# Nanobody designs against a Bacteroidota Fic family protein

Target, a Fic family protein from Bacteroidota: MEGKPVVAPINEVQEVRNALKAYELLDTLDPCKVDDLLKAHATMEVGLIDEIGCFRKGGAGVVSGKTVIHYAPDAERVPFLVNDLFEWLRTTDEHPLIASCVFHYEFEFIHPFADGNGRTGRLWQTLILSRWRSIFKNLPIENIVYKYQKEYYKAIAVSGGKAGCTPFVEFVLGVIAETLTTQETTRKTTQEIILEAIARNPSITRAELAEVVGISPDGVKYHLQKLTKSGRLKRVGSTRRGEWVIE

Starting nanobody, numbered sequentially along the chain: EVQLVESGGGLVRAGGSLRLSCAASLRKVRGSVKAMGWFRQDPGKEREFVAAIYTGDGYTSYPDSVKGRFTISKDNARNAVYLQMNNLKPEDTAVYYCAVSFFLSLSEEAFGYWGQGTQVTVSS

Co-folded model of the target and the binder:
């Protein structure tokens, strides 16, 4: 292991830089324009893959652990499904909380890009919410949705046929209330929680941090990069076997 | 309110054909049905996707196990969906369920409303 090149750090840096640039676009992107989705994807994936800012040409599978849980639609279907989803978004009377969740659910199914579907989908969910309330630019609702994924999709599935969407609204409001209450009562920031976990285990991985902190691995990556940039955290050793040093 | 009534099940010999029907009654629903489909299940086994059709453009989806033998179709005027099953095999024996989804996703969890099922039995 010593003396072998470290492969992953360059792509991780590029991913973070791209995400920062893409999130700077939030105020200018129109959530209802497919061309803006393509622009956002290009920004998110530049330098990481070749097929940026365009729909995938090949097939895709969505996996859970070692099992393929479904195959995404054939590539030829993607433009129609994306256009149908965006037409729904333009015309829906649903509350932005509901609309953002439905959009994200359908986006995950359509899987329109060769790569970057997760990052782009989360950006778009944030975009939809932020047009209703700017607080959502910084609120980690996508992390809580990830944590309760099955309950979330089940509530969505039964809401479409009912007069009203009370069960789904109650679920979403409960998630928001939990997030806001946790922030008010703990007085700890996500960065403070990360630093505490690192203090207990300097060799902690991003996956382990995601579990401990209760946020997505991408969210952990974002905060680690911010802490490193500000000089509050330093990586010592190799990317895969190094340790975190709190400064 | 969503009600689904299946019909057309029964006993058929291997190599035969059967046509299932499902009539949907939609009252006081907020959204539009995006997909209608068929699933099947043997006792003690997991439910299996069989076919789906999108209500908007009529595009159809099938797993490899039935592709080329089964055909789903719809009648928008009657709010109905049909499953034509040809070249039936003993392994096609199951209870067949009609289902509707208000979403583009064809995963089982996206189908929020289900019929009571109709038995199809294929004998050697």
């Amino acid at each position: 292991m010593e003396g072998k090149p470290v492969v992953a750090p360059i792509n991780e840096v590029q991913e973070v830089r791209n995400a920062l640039k893409a999130y700077e676009l939030l105020d200018t992107l129109d959530p209802c324009k497919v061309d803006d989705l393509l622009k956002a994807h290009a920004t998110m994936e530049v330098g990481l893959i070749d097929e940026i800012g365009c729909f995938r040409k090949g097939g895709a599978g969505v996996v859970s652990g070692k099992t393929v849980i479904h195959y995404a639609p054939d590539a030829e279907r993607v433009p129609f499904l994306v256009n149908d989803l965006f037409e729904w978004l333009r015309t829906t009377d649903e509350h932005p909380l509901i609309a953002s969740c439905v959009f994200h659910y359908e986006f995950e199914f359509i899987h329109p890009f060769a790569d970057g579907n997760g990052r782009t989908g989360r950006l778009w969910q944030t975009l939809i919410l932020s047009r209703w309330r700017s607080i959502f630019k910084n609120l980690p609702i996508e992390n809580i949705v990830y944590k309760y994924q099955k309950e979330y999709y089940k509530a969505i599935a039964v809401s479409g046929g009912k007069a009203g969407c009370t069960p789904f609204v109650e679920f979403v409001l409960g998630v928001i209330a939990e997030t806001l209450t946790t922030q008010e009562t703990t007085r700890k920031t996500t960065q403070e929680i990360i630093l505490e976990a690192i203090a207990r285990n300097p060799s902690i991985t991003r996956a382990e941090l995601a579990e401990v902190v209760g946020i997505s691995p991408d969210g952990v990556k974002y905060h680690l990069q911010k802490l490193t940039k500000s000089g509050r955290l330093k990586r010592v050793g190799s990317t895969r076997r190094g340790e975190w040093v709190i400064e | 309110e969503v009600q689904l009534v299946e019909s057309g099940g029964g006993l058929v010999r291997a190599g035969g054909s059967l046509r299932l029907s499902c009539a949907a009654s939609l009252r006081k629903v907020r959204g539009s049905v995006k997909a209608m489909g068929w699933f099947r299940q043997d006792p003690g086994k997991e439910r299996e996707f069989v076919a789906a059709i999108y209500t908007g453009d009529g595009y159809t989806s099938y797993p490899d196990s039935v592709k080329g033998r089964f055909t789903i179709s719809k009648d928008n005027a009657r709010n109905a969906v049909y499953l034509q099953m040809n070249n039936l095999k003993p392994e096609d024996t199951a209870v067949y369920y009609c289902a509707v989804s208000f979403f583009l996703s064809l995963s089982e969890e996206a189908f929020g409303y289900w019929g009571q099922g109709t038995q199809v039995t294929v004998s050697s």

All structures and binding effects here were computed, and none were measured.

Design 1. The swap was S105→R in CDR3, where the serine lay against target Y105 and F109 and its backbone hydrogen-bonded to target E106. Predicted affinity was higher, and this became the template. In a shifted pose, arginine kept those contacts and added a hydrogen bond to the backbone of target Y105, probably thanks to its longer reach.

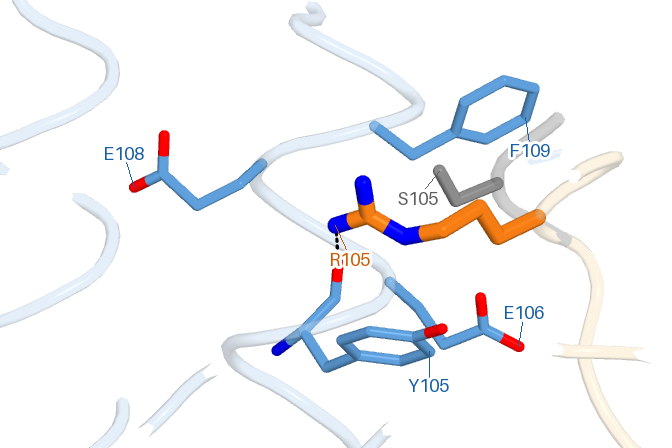
S105→R near target Y105, E106 and F109, with the old side chain gray, the new one orange and target residues blue. Only one of the repeated predictions is pictured each time, with dashes for its possible hydrogen bonds; the description keeps to bonds found in a majority of the models.

Design 2. S107→A changed a CDR3 serine that only grazed target Y105. Predicted affinity was about the same, so the template stayed. Alanine made no stable contact, and the hydroxyl apparently contributed little in this pose.

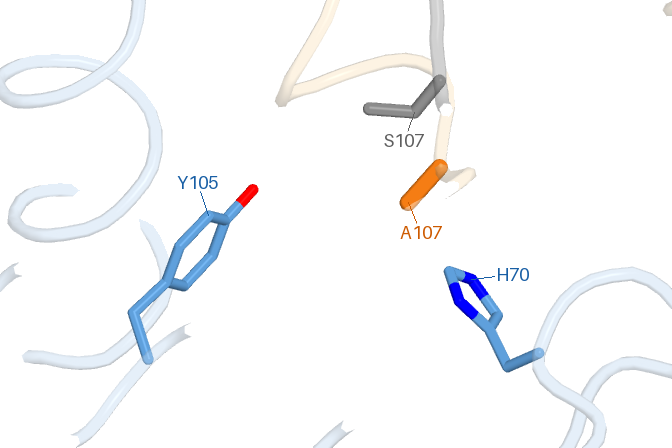
S107→A near target H70 and Y105.

Design 3. CDR1 residue K34, salt-bridged to target D84, underwent K34→R. The swap was computed to be unfavorable and was dropped. The bridge survived and binder F102 gained contact with target G160, so the contacts do not explain the decline.

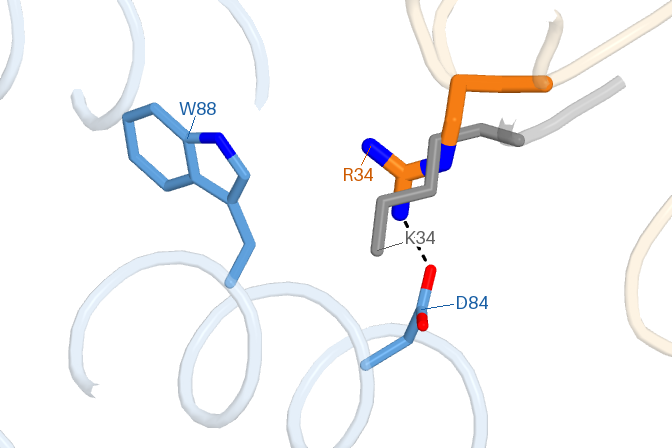
K34→R near target D84 and W88.

Design 4. L104→A shortened a CDR3 side chain that rested on target L85 and E106. Predicted affinity was much lower, and leucine was retained. Alanine kept the backbone hydrogen bond to E106 and touched target F109, but left L85, while binder R105 lost its own bond to E106. A methyl group was probably too small for this largely hydrophobic patch between helices.

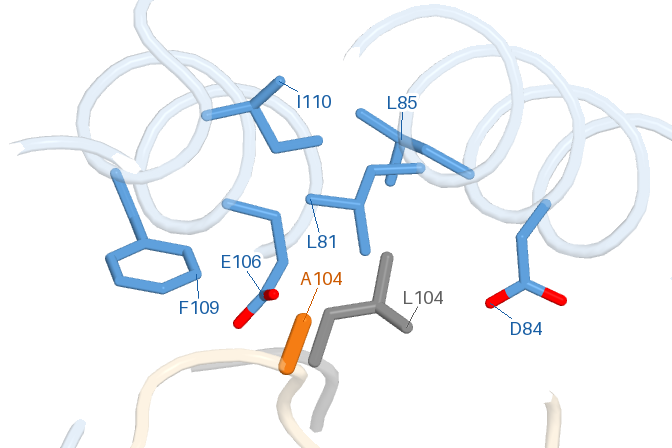
L104→A among target L81, D84, L85, E106, F109 and I110.

Design 5. G31→V in CDR1 was combined with R105→G and A110→P in CDR3. G31 had no stable contact, R105 engaged target Y105, E106 and F109, and A110 brushed target Y105. The set was computed to be strongly unfavorable and was discarded. No reliable pose emerged. Losing the arginine or altering loop flexibility could have been responsible.

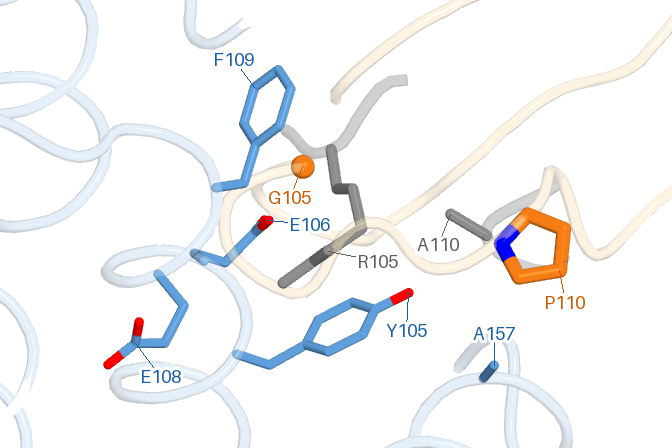
R105→G and A110→P, laid onto the earlier pose, near target Y105, E106 and F109.

Design 6. In CDR2, D57→S replaced an aspartate that formed a salt bridge with target R77 and lay against F80. Predicted affinity was lower, leaving the template unchanged. Serine only skimmed target D84, the pose shifted, and binder K34 traded its D84 bridge for contact with target W88. The charge pair with R77 likely helped position this side of the nanobody.

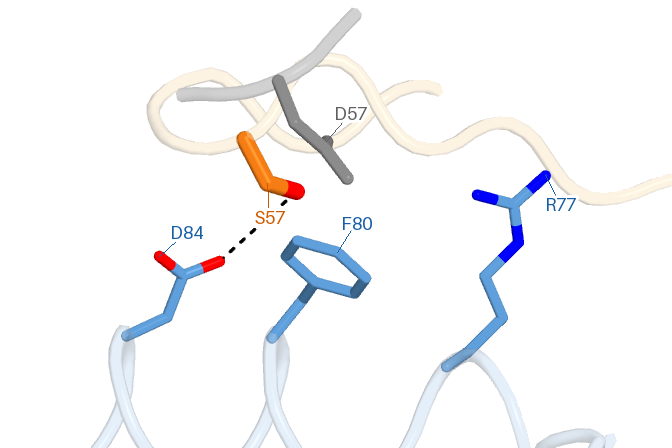
D57→S near target R77, F80 and D84.

Design 7. F103→P, L104→F and Y113→L all fell in CDR3. F103 had packed against target V102, Y105, E106 and G160, L104 against L85 and E106, and Y113 had grazed the G160–K162 loop. Predicted affinity hardly moved, and the swaps were not kept. In a shifted pose, proline touched only target Y105 and L113 had no stable contact, while F104 spread across target L81, D84, E106, F109 and I110. That broader packing may have offset the losses, which included binder R30's salt bridge to target E94 and R105's backbone bond to E106.

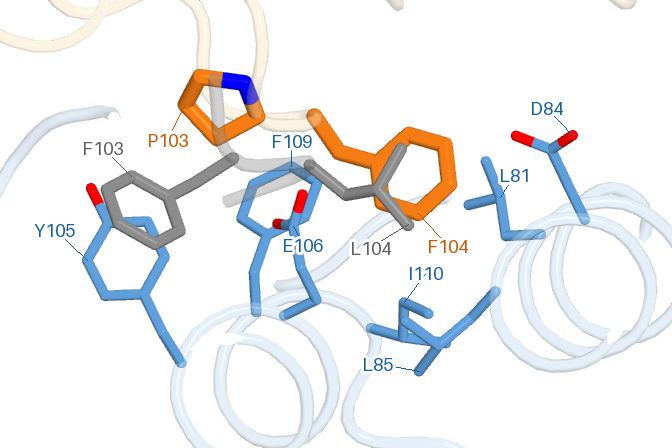
L104→F and F103→P near target L81, L85, Y105, E106 and F109.

Design 8. Y54→V in CDR2 came with A110→F in CDR3. The tyrosine had leaned on target R77, and the alanine had lightly touched target Y105. The pair was computed to be highly unfavorable and was set aside. With no dependable pose, lost aromatic packing at 54 and crowding at 110 both remained possible causes.

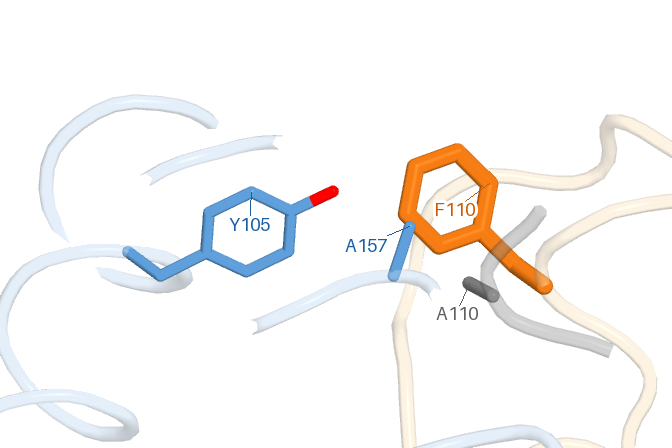
A110→F near target Y105 and A157.

Design 9. D57→R in CDR2 joined G112→I and Y113→Q in CDR3. D57 had paired with target R77, G112 had no lasting contact, and Y113 skimmed the target's G160–K162 loop. Predicted affinity was far lower, and the template stood. The complex could not be placed with confidence. Repulsion between R57 and target R77 would fit design 6, though the CDR3 swaps may have contributed.

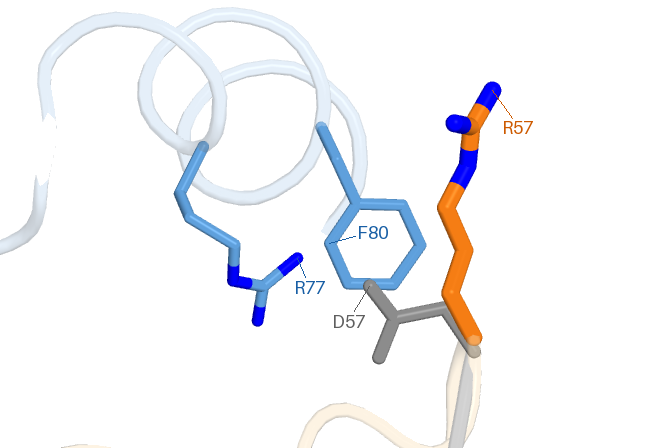
D57→R, laid onto the earlier pose, near target R77 and F80.

Design 10. CDR3 received L104→I, E109→G and A110→D. L104 had sat on target L85 and E106, E109 had grazed target Y105 and A157, and A110 had brushed Y105. Together the swaps were computed to be favorable, giving a new template. The pose shifted, and isoleucine added contact with target D84. G109 formed a backbone-to-backbone hydrogen bond with target G161, while D110 hydrogen-bonded to target Y105 and the C165 backbone and packed against G164. Binder E46, in the framework, gained a salt bridge to target K162, and Y54 reached target F80 and D84. These gains seemingly outweighed losing R30's bridge to target E94 and R105's bond to the Y105 backbone, but no swap could be credited alone.

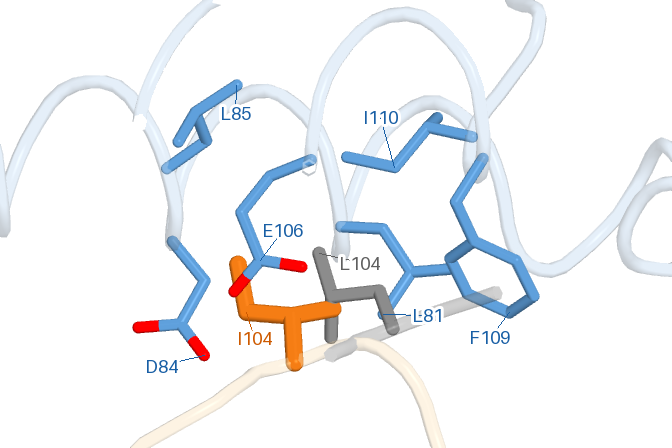
L104→I among target L81, D84, L85, E106, F109 and I110.

Design 11. S107→R and G109→N altered CDR3 residues that now hydrogen-bonded to the target's loop backbone, S107 at S159–G161 and G109 at G161. Predicted affinity was lower, and neither was carried forward. Arginine bonded to target Y105 instead, asparagine only grazed the loop, and the shifted pose lost the bridge from binder E46 to target K162. Larger side chains probably hindered close approach to this glycine-rich loop.

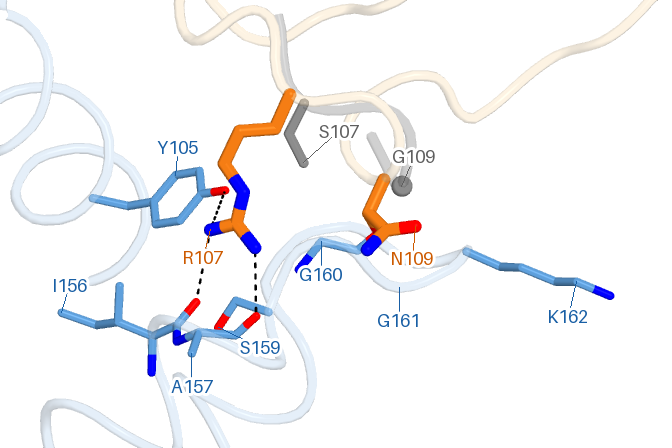
S107→R and G109→N near target Y105 and S159–K162.

Design 12. S32→T in CDR1 accompanied S107→A in CDR3. S32 had no stable contact, whereas S107 bonded to the backbone of target S159–G161. Predicted affinity was higher, and the design became the template. T32 stayed off the target, A107 settled against target G160 and G161, and binder E108 gained a backbone-to-backbone bond with G161. Alanine, neutral in design 2, may have suited the closer fit to this loop, although an indirect effect of T32 could not be excluded.

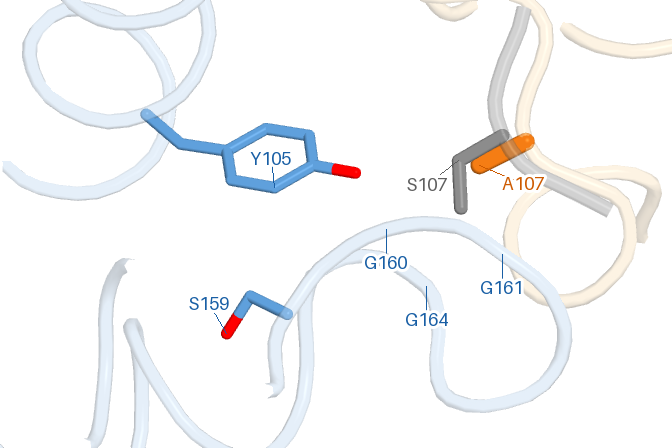
S107→A near target Y105, S159, G160 and G161.

Design 13. The swaps were R105→A, G109→E and D110→S in CDR3. R105 had packed against target Y105 and F109, G109 had bonded to target G161, and D110 to target Y105 and C165. The combination was computed to be very unfavorable and was not adopted. A105 kept the arginine's partners, but E109 lost the G161 bond and S110 held only Y105. As the pose shifted, binder A107 and E46 also left the G160–K162 loop, suggesting that detachment there was a major cost.

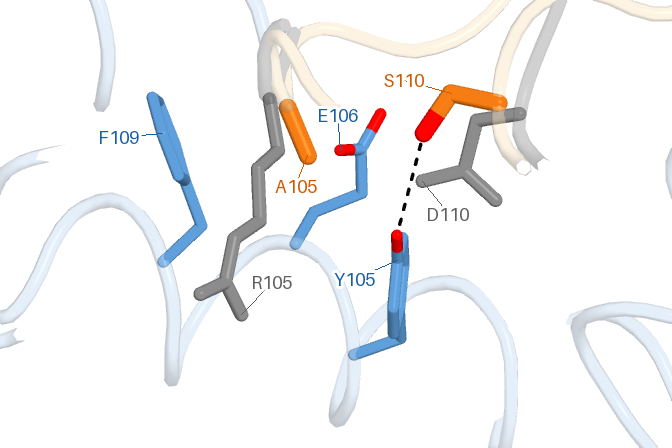
R105→A and D110→S near target Y105, E106 and F109, with the old binder laid onto the new pose.

Design 14. F103→W enlarged the CDR3 ring lying among target V102, Y105, E106 and C165. Predicted affinity was much lower, so phenylalanine stayed. Tryptophan touched the same residues, while binder I104 moved from target D84 toward F109. The bigger ring may have strained the fit, though the contacts barely account for so large a drop.

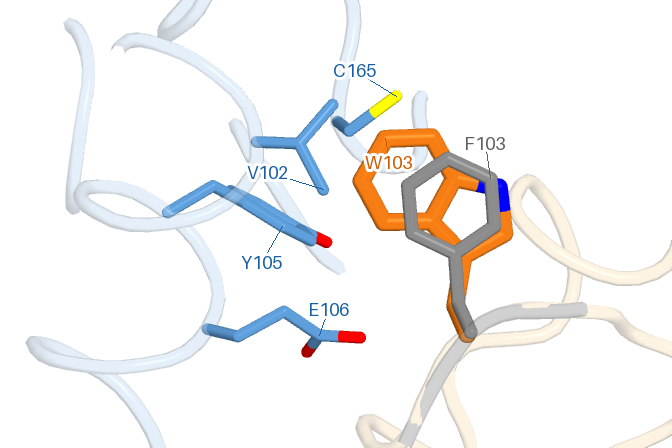
F103→W among target V102, Y105, E106 and C165.

Design 15. T55→L changed a CDR2 residue with no stable target contact. The swap was computed to be roughly neutral and was not retained. Leucine did not engage the target either, which probably explains the result.

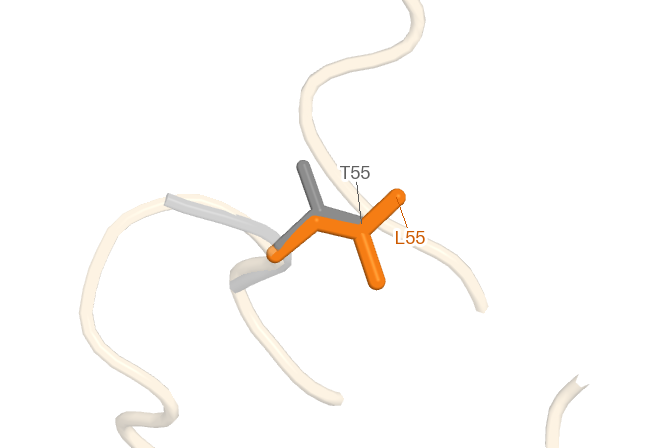
T55→L, with no target residue close enough to be drawn.

Design 16. Y59→M in CDR2 was paired with A107→T in CDR3. Y59 had rested on target R77, and A107 on target G160 and G161. Predicted affinity was far lower, and the template was kept. Methionine still touched R77, but threonine left the glycines and only brushed target Y105. Its branched side chain may have been too bulky for the loop, though losing the aromatic ring at 59 could also have mattered.

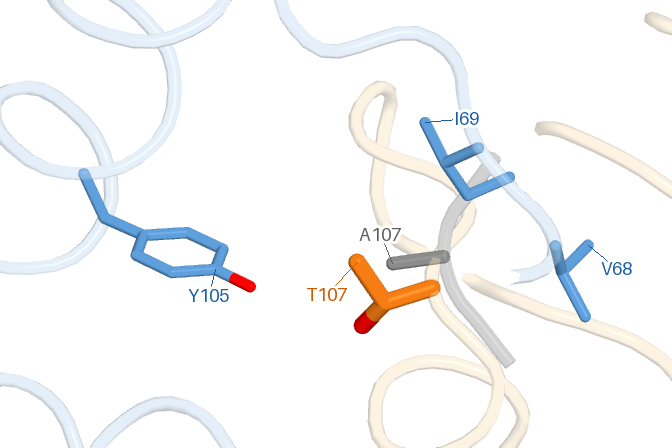
A107→T near target V68, I69 and Y105, with the old binder laid onto the new pose.

Design 12 was the best overall, with a confidently modelled interface and much higher predicted affinity than the start. It carried S32→T, L104→I, S105→R, S107→A, E109→G and A110→D.

Final sequence: EVQLVESGGGLVRAGGSLRLSCAASLRKVRGTVKAMGWFRQDPGKEREFVAAIYTGDGYTSYPDSVKGRFTISKDNARNAVYLQMNNLKPEDTAVYYCAVSFFIRLAEGDFGYWGQGTQVTVSS

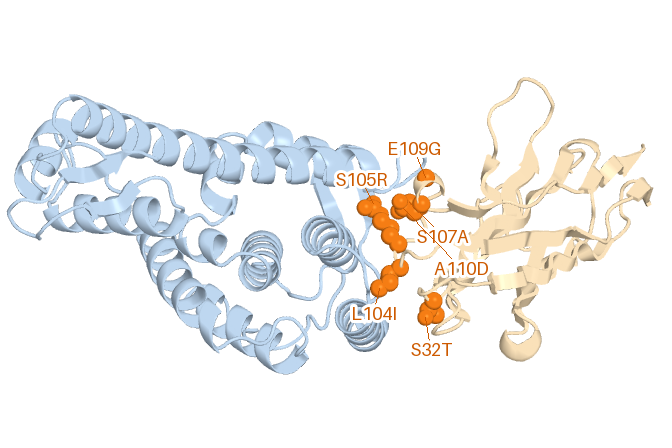
The final complex, with the target pale blue, the binder pale orange and side chains that differ from the start as orange spheres.

The predictions favor a CDR3 that grips both the target's helices and its glycine-rich loop. On the helices, they favor phenylalanine over tryptophan at binder 103, a substantial hydrophobic side chain at 104 near target L85, and arginine over serine at 105, with the backbones of 104 and 105 bonded to target E106. At the loop, combined swaps point to small residues at binder 107 and 109, letting the backbone reach target G161, and to aspartate at 110 for target Y105 and C165.

Around this core, the models favor binder D57 opposite target R77 and lysine at 34 opposite D84. The best design also paired binder E46 with target K162 and R30 with D93, and laid Y54 and Y59 on the R77–L81 stretch of helix. The predictions argue against trimming 104 to alanine, enlarging 103, removing the negative charge at 57 and, more tentatively, adding bulk at 107 or 109.